Recognition of a bacterial LytTR-type domain by a nanobody

A surface that mixes hydrocarbon with amide groups poses a double problem: a binder must cover the nonpolar parts while finding partners for the polar groups it takes out of water. The site considered here, on a bacterial HTH LytTR-type domain-containing protein, was of this kind, with leucines, asparagines and accessible backbone spread over helices and strands.

Target sequence: MKINEYQQDDILEDRIDFYYRRKTQEVTDILDFLKKHRLRLSGKTNEREILFSLNEVYYFESVDKKIFAYLEHEVVQIDDLRLQDLENAYFELGFIRVNKSTVLNVYKINALKPALNMRVVALLDNGEKIQINRSYKAKFNSFLNMMNQGGF

Starting nanobody, 122 residues: QVQLVESGGGLVQAGGSLRLSCAASGLTFRLYTMGWFRQAPGKEREFVAAIFSDGNADYADSVKGRFTISRDNSKNTQYLQMNSLKPEDTAVYYCAAGNLFISGEPDDYDYWGQGTQVTVSS

Backbone model:
Amino acid sequence: MKINEYQQDDILEDRIDFYYRRKTQEVTDILDFLKKHRLRLSGKTNEREILFSLNEVYYFESVDKKIFAYLEHEVVQIDDLRLQDLENAYFELGFIRVNKSTVLNVYKINALKPALNMRVVALLDNGEKIQINRSYKAKFNSFLNMMNQGGF
Amino acid sequence: QVQLVESGGGLVQAGGSLRLSCAASGLTFRLYTMGWFRQAPGKEREFVAAIFSDGNADYADSVKGRFTISRDNSKNTQYLQMNSLKPEDTAVYYCAAGNLFISGEPDDYDYWGQGTQVTVSS
């Protein structure tokens, strides 16, 4: 892959132009990273508002009709959204509903393992474990296979 | 596009060893169960071994103790080490990939390689 970098003091905004012959998985991964980096969310902790990028999110969780984003070292409450809104908005960026309360970032999964009652446990790269419930398994399988077809 | 490419097949004398490789591209390799199947002339395709996302492995009874499956997620590659080979092991060996607890049934695997010939002479 050829990479060119140019500094120009008179441009209105920083830019990336990406040219590719085929939309391979490598190209899709780069594009998804760039898109997620640009997507900023705000939420709050007990002490302050936090601005974070979508790339930092391991999963979203609904607790008592409130939405929380789980980051590496922080849990941030997001106002005025439902879990379904996040699922629909970020589906093409690797976010998938895996149970009633959780939308999971598949790029954060290190491994999948079986669990009791035909469930699946996603082992995240930060050591957390997220359950993929039995009724969500088929959707999850289709989602992984869809990603292989050159992304969304 | 998903591609599975086998290599390492060939001719070997009985009692010998071979190591098969399957290089994968176009899938999130670490999340897939990887498998090996084989098909001898005039026979149905049969399960040989599988290695799950978490690294646990399963083997057909006919190869237990002689074959070892492994994976290297950093290279998107799985391997089949075949020791103590017998003429009965002669077949085309196929790499396969499926997700979420694939059993030894061919229909549970979504992606297949083109196969590599293994021939074990007496």

Numbering runs sequentially along each chain and follows no antibody scheme. All structures and effects on binding were computed rather than measured, resting on a model's assessment of the predicted interface. A script chose the swaps, and each mutant was built from and compared with the best design so far, called the current lead.

1. G26L replaced a CDR1 glycine that only grazed target Q25 and N148. The swap seemed to help predicted binding greatly, and the mutant became the current lead. The leucine itself merely brushed target N148, but its neighbours gained contacts: the backbone of binder L27 hydrogen-bonded to target N148, binder T28 lay against target Y107, and binder R30 reached the backbone of target V106. Binder N99 and Y111 lost hydrogen bonds to target N141 and N148, respectively. The benefit was probably indirect, with the loop settling differently once its flexible glycine was gone.

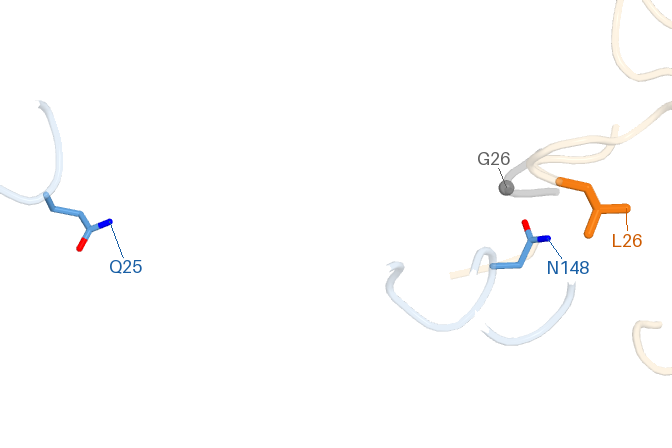
The G26L swap near target Q25 and N148, with the old side chain gray, the new one orange and target residues blue. Dashes in these pictures mark polar contacts in a single prediction; only those that persist from model to model count as bonds in the text.

2. S53K put lysine in place of a CDR2 serine that rested against target L112 and hydrogen-bonded to its backbone. Owing to the swap, the complex was predicted to weaken sharply, and the lead stood. No reliable pose emerged, so new contacts could not be assigned. A long, charged chain may have found no room so close to the target strand.

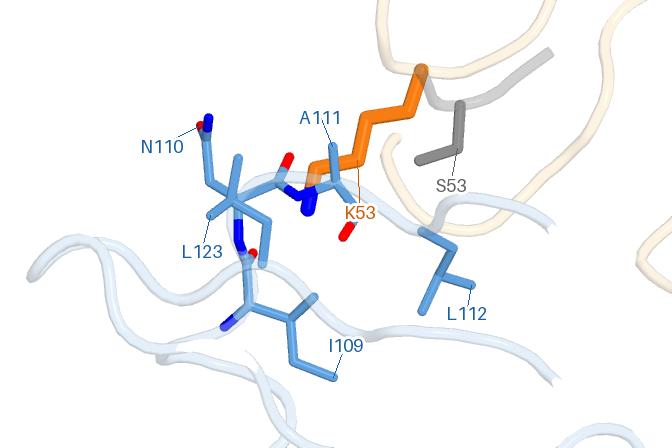
The S53K mutant laid onto the earlier design's pose, beside target I109, N110, A111, L112 and L123.

3. S53Y exchanged the same serine, the partner of target L112, for a residue carrying its hydroxyl on an aromatic ring. With tyrosine in place, the nanobody was expected to bind far worse, and serine was kept. The mutant could not be placed with confidence. Tyrosine holds its hydroxyl much farther from the main chain, which probably made it a poor substitute.

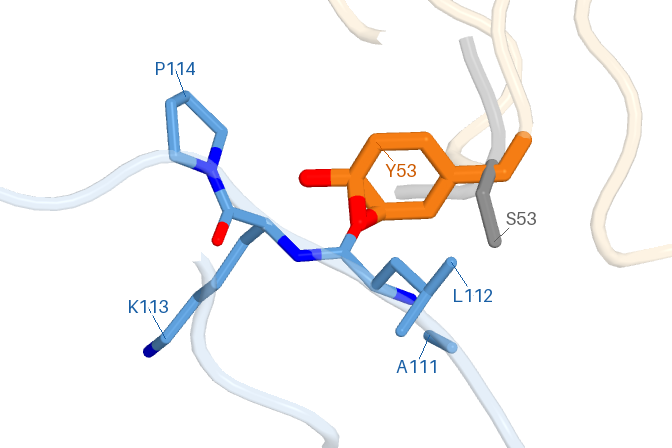
The S53Y swap with target A111, L112, K113 and P114.

4. R30L removed a CDR1 arginine that hydrogen-bonded to the backbone of target V106, Y107 and I109 and leaned on target N110. The binder bearing leucine was predicted to hold the target less well than the current lead and was set aside. Only the contact with target N110 survived. A hydrocarbon side chain cannot donate hydrogen bonds to backbone carbonyls, which was the likely cost.

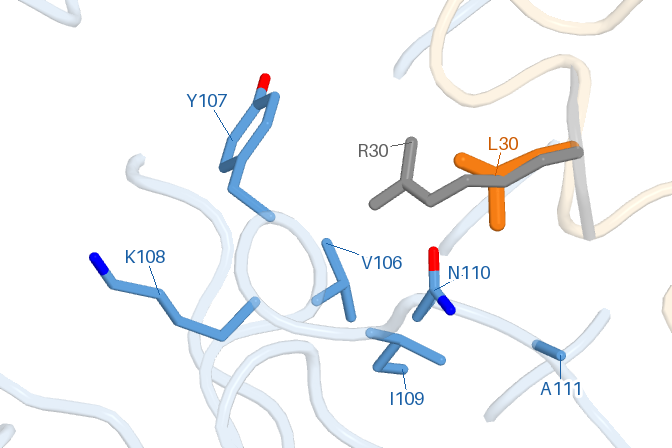
The R30L swap beside the target segment from V106 to A111.

5. Y111V shortened a CDR3 residue that had hydrogen-bonded to target N145. In this mutant, modelled binding was weaker than in the current lead, which was retained. Valine made no persistent contact with the target, although binder L100 gained one with target V120. The short, nonpolar side chain presumably could neither reach the asparagine nor pair with its amide.

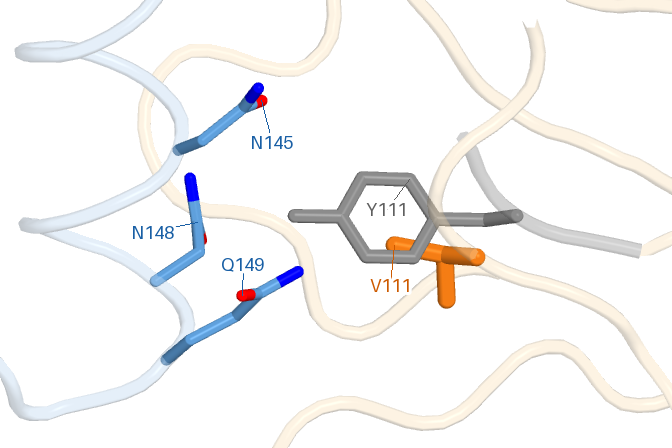
The Y111V swap with target N145, N148 and Q149.

6. R30K and L31I were made together in CDR1. The arginine had bonded to the backbone of target V106, Y107 and I109, while the leucine sat against target I109, L112 and L144. The pair seemed to hurt predicted binding badly and was dropped. Lysine still touched target N110 and formed a salt bridge with target D125, but of the backbone bonds it kept only that to I109. Isoleucine met the same residues as leucine had. Lost hydrogen bonds, a poorer fit of the β-branched isoleucine, or both could have been responsible.

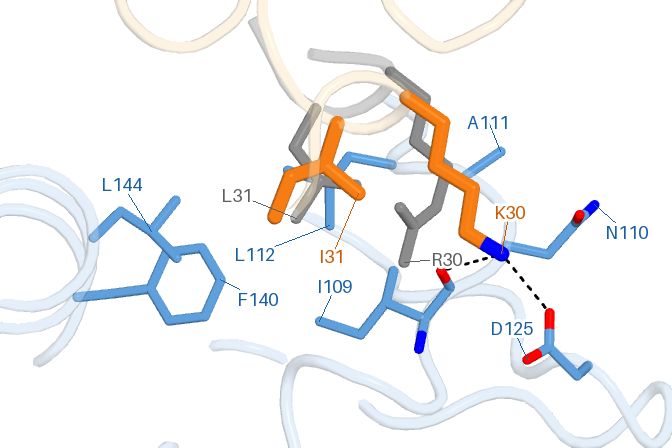
The R30K and L31I swaps among target residues including I109, N110, L112, D125 and L144.

7. R30Y placed tyrosine where the arginine had engaged the target backbone and rested on target N110. The swap weakened the modelled complex, and arginine stayed. Tyrosine hydrogen-bonded to the backbone of target V106 and I109, but lost the bond to Y107 and the packing against N110. A hydroxyl on a rigid ring apparently could not do all the work of a guanidinium group on a flexible stem.

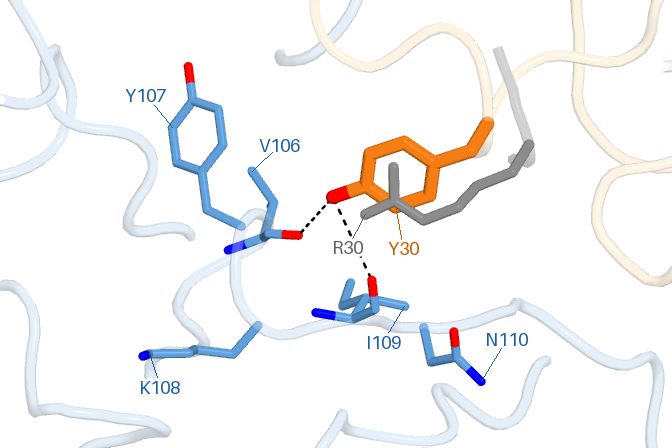
The R30Y swap beside the target segment from V106 to N110.

8. L26F and F101L altered a CDR1 leucine that skimmed target N148 and a CDR3 phenylalanine that covered target L112, K113, P114 and V120. With both in place, the nanobody was expected to bind worse, and neither was kept. Binder F26 now lay against target N148, whereas binder L101 reached only target K113 and P114. Binder N99 gained a hydrogen bond to target N141 and binder Y111 settled against target N145, but binder T28 left target Y107. Reduced cover of the nonpolar strand surface was a plausible cause, though neither swap was tested alone.

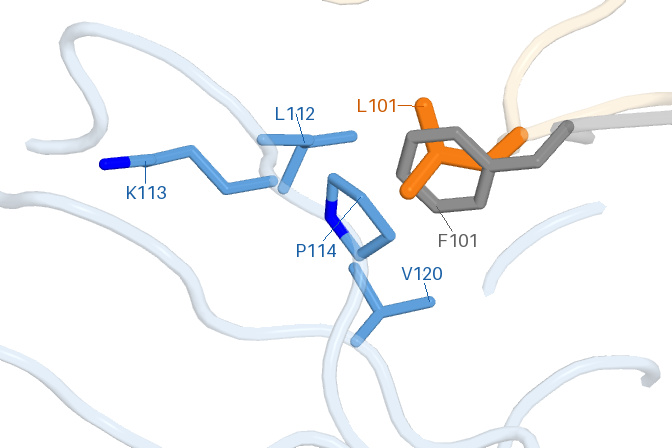
The F101L swap with target L112, K113, P114 and V120.

9. S53M substituted a flexible, uncharged chain for the serine bonded to the backbone of target L112. The binder bearing methionine was predicted to adhere far less well than the current lead and was discarded. Its pose was too uncertain to interpret. Flexibility apparently did not make up for greater size and a missing hydroxyl.

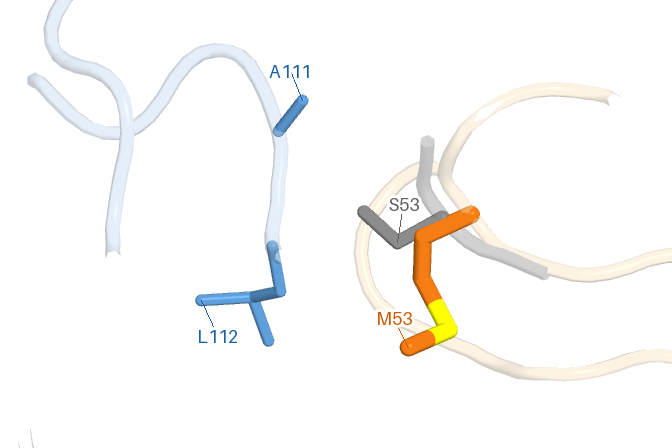
The S53M swap beside target A111 and L112.

10. S53T added just a methyl group to the serine that touched target L112 and bonded to its backbone. In this mutant, the computed association was much weaker than in the current lead, so serine remained. Threonine kept the hydrogen bond but lost the packing, while binder L27 gained contact with target N148 and binder N99 a hydrogen bond to target N141. A hydroxyl alone thus seemed insufficient, and even a small branch may have disturbed the close approach to the strand.

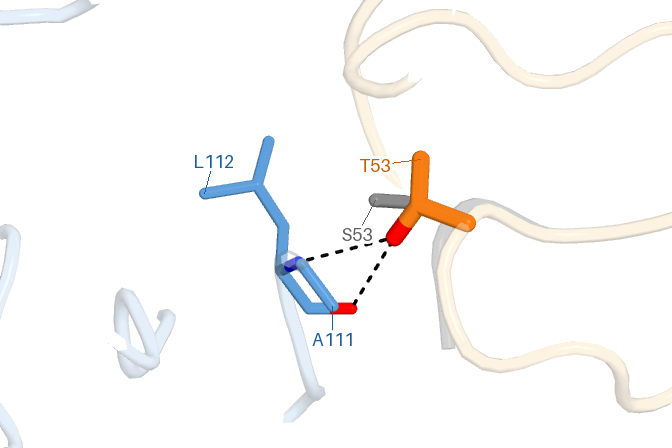
The S53T swap beside target A111 and L112.

11. S53F set a nonpolar ring in place of the serine hydroxyl that met the backbone of target L112. The change seemed to hurt modelled binding severely, and the lead was unchanged. No dependable arrangement of the two proteins was found. As with the other replacements for this serine, excess bulk was a reasonable inference.

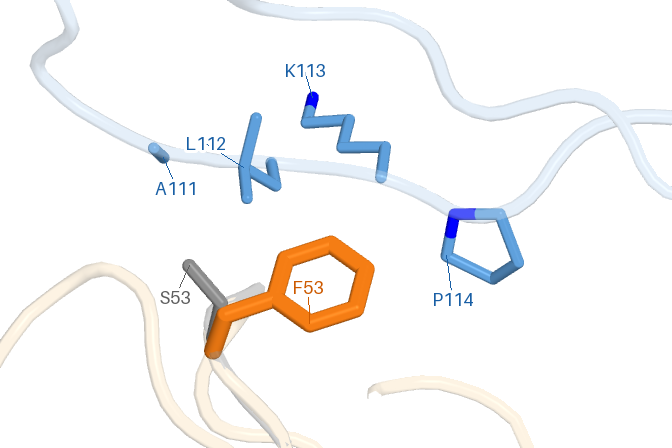
The S53F swap with target A111, L112, K113 and P114.

12. T28I replaced a CDR1 threonine that rested on target Y107. Owing to this swap, the complex was predicted to strengthen, and the mutant became the current lead, carrying G26L as well. Isoleucine contacted target V106, Y107 and M147. Binder N99, L100 and Y111 gained packing against target L144, K137 and N145, respectively, although binder R30 lost its bond to the backbone of target V106. Trading a hydroxyl for hydrocarbon probably suited this largely nonpolar patch.

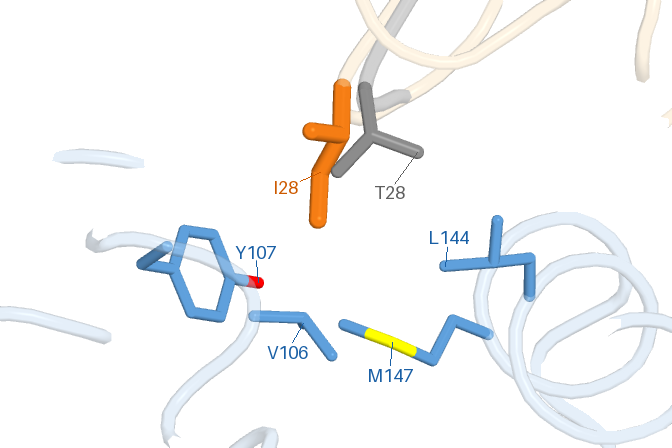
The T28I swap with target V106, Y107, L144 and M147.

13. S53T was made again, now in the new lead, where serine still touched target L112 and bonded to its backbone. With threonine in place, expected binding was far poorer, and the swap was rejected. Once more the hydrogen bond survived without the packing. The main-chain bond between binder D54 and target L112 also disappeared, as did the bond from binder N99 to the backbone of target N141. The added methyl may have nudged CDR2 away from the strand.

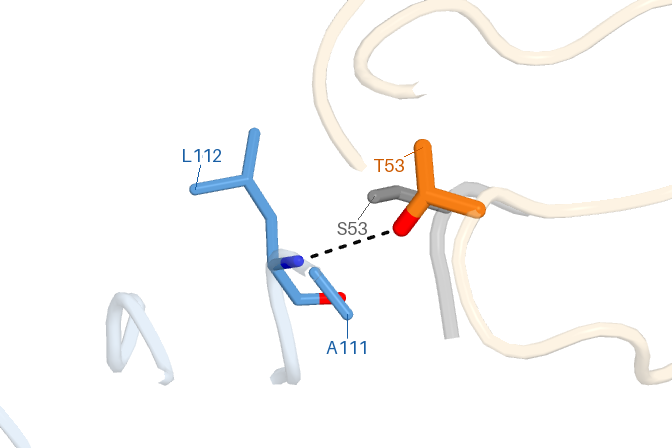
The S53T swap in the lead carrying T28I, beside target A111 and L112.

14. D54Y and L100N were introduced together. The CDR2 aspartate had touched target K113 and shared a main-chain hydrogen bond with target L112, while the CDR3 leucine lay against target V120, K137 and F140. The binder bearing both was predicted to hold the target better than the current lead and succeeded it. Tyrosine preserved the main-chain bond and spread over target L112, K113 and P114, whereas asparagine made no lasting contact. Binder L31 gained contact with target A111, and binder N99 bonded through its backbone to target N141 but left target L144. The ring's broader cover may have outweighed the loss of the leucine, but the two contributions were not separated.

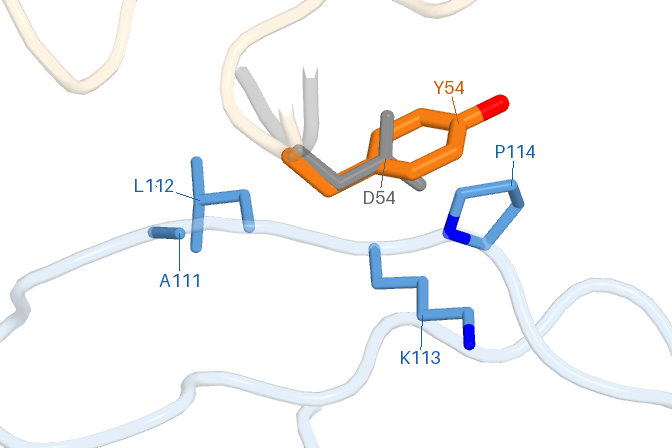
The D54Y swap with target A111, L112, K113 and P114.

15. I28V trimmed one carbon from the CDR1 isoleucine that contacted target V106, Y107 and M147. In this mutant, predicted binding was about as strong as in the current lead, which kept its place. Of those partners valine retained only Y107, while binder Y32 gained packing against target L144. Nonpolar character at this position may therefore have mattered more than isoleucine's extra reach.

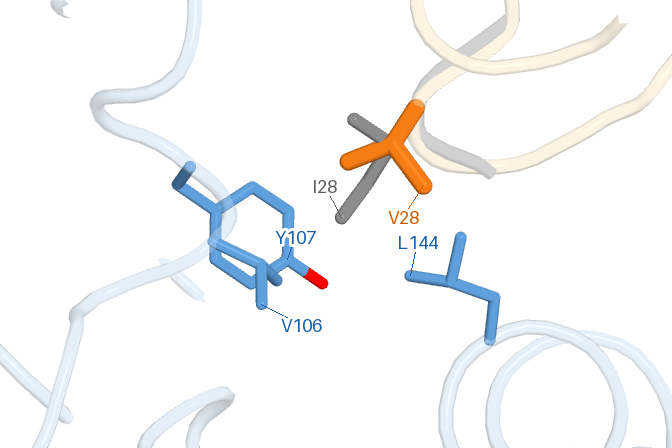
The I28V swap, with the old binder laid onto the new pose, beside target V106, Y107 and L144.

The best design overall was mutant 14, carrying G26L, T28I, D54Y and L100N. Its interface was modelled with confidence, and it was predicted to bind far better than the starting nanobody.

Final sequence: QVQLVESGGGLVQAGGSLRLSCAASLLIFRLYTMGWFRQAPGKEREFVAAIFSYGNADYADSVKGRFTISRDNSKNTQYLQMNSLKPEDTAVYYCAAGNNFISGEPDDYDYWGQGTQVTVSS

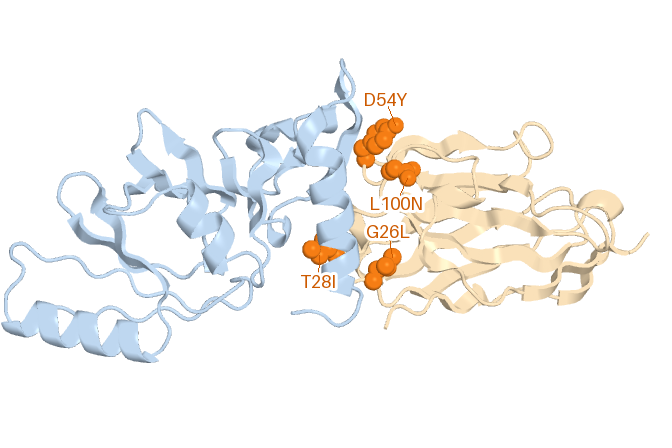
The whole final complex, with the target pale blue, the binder pale orange and side chains that differ from the start as orange spheres.

Against this target, the predictions favor hydrogen bonds to exposed backbone, flanked by nonpolar packing. In the binder's CDR1, that means leucine over glycine at 26, isoleucine or valine at 28 against target Y107, and arginine at 30 for the target backbone around I109. Binder L31 covered target I109, A111, L112 and L144, but was never varied alone. In CDR2, the predictions favor serine at 53 beside target L112, and tyrosine at 54, at least when paired with asparagine at CDR3 position 100. Elsewhere in CDR3, they favor tyrosine at 111 for target N145 and, less certainly, phenylalanine at 101 over the target's strands. Binder Y32, N99 and D110 also hydrogen-bonded to the target's helical asparagines, though no replacements were tested.

Above all, the predictions disfavor enlarging binder S53, even by a methyl group. They also argue against giving up the arginine at 30 or the tyrosine at 111, and against assuming that a swap is harmless because the two side chains look alike.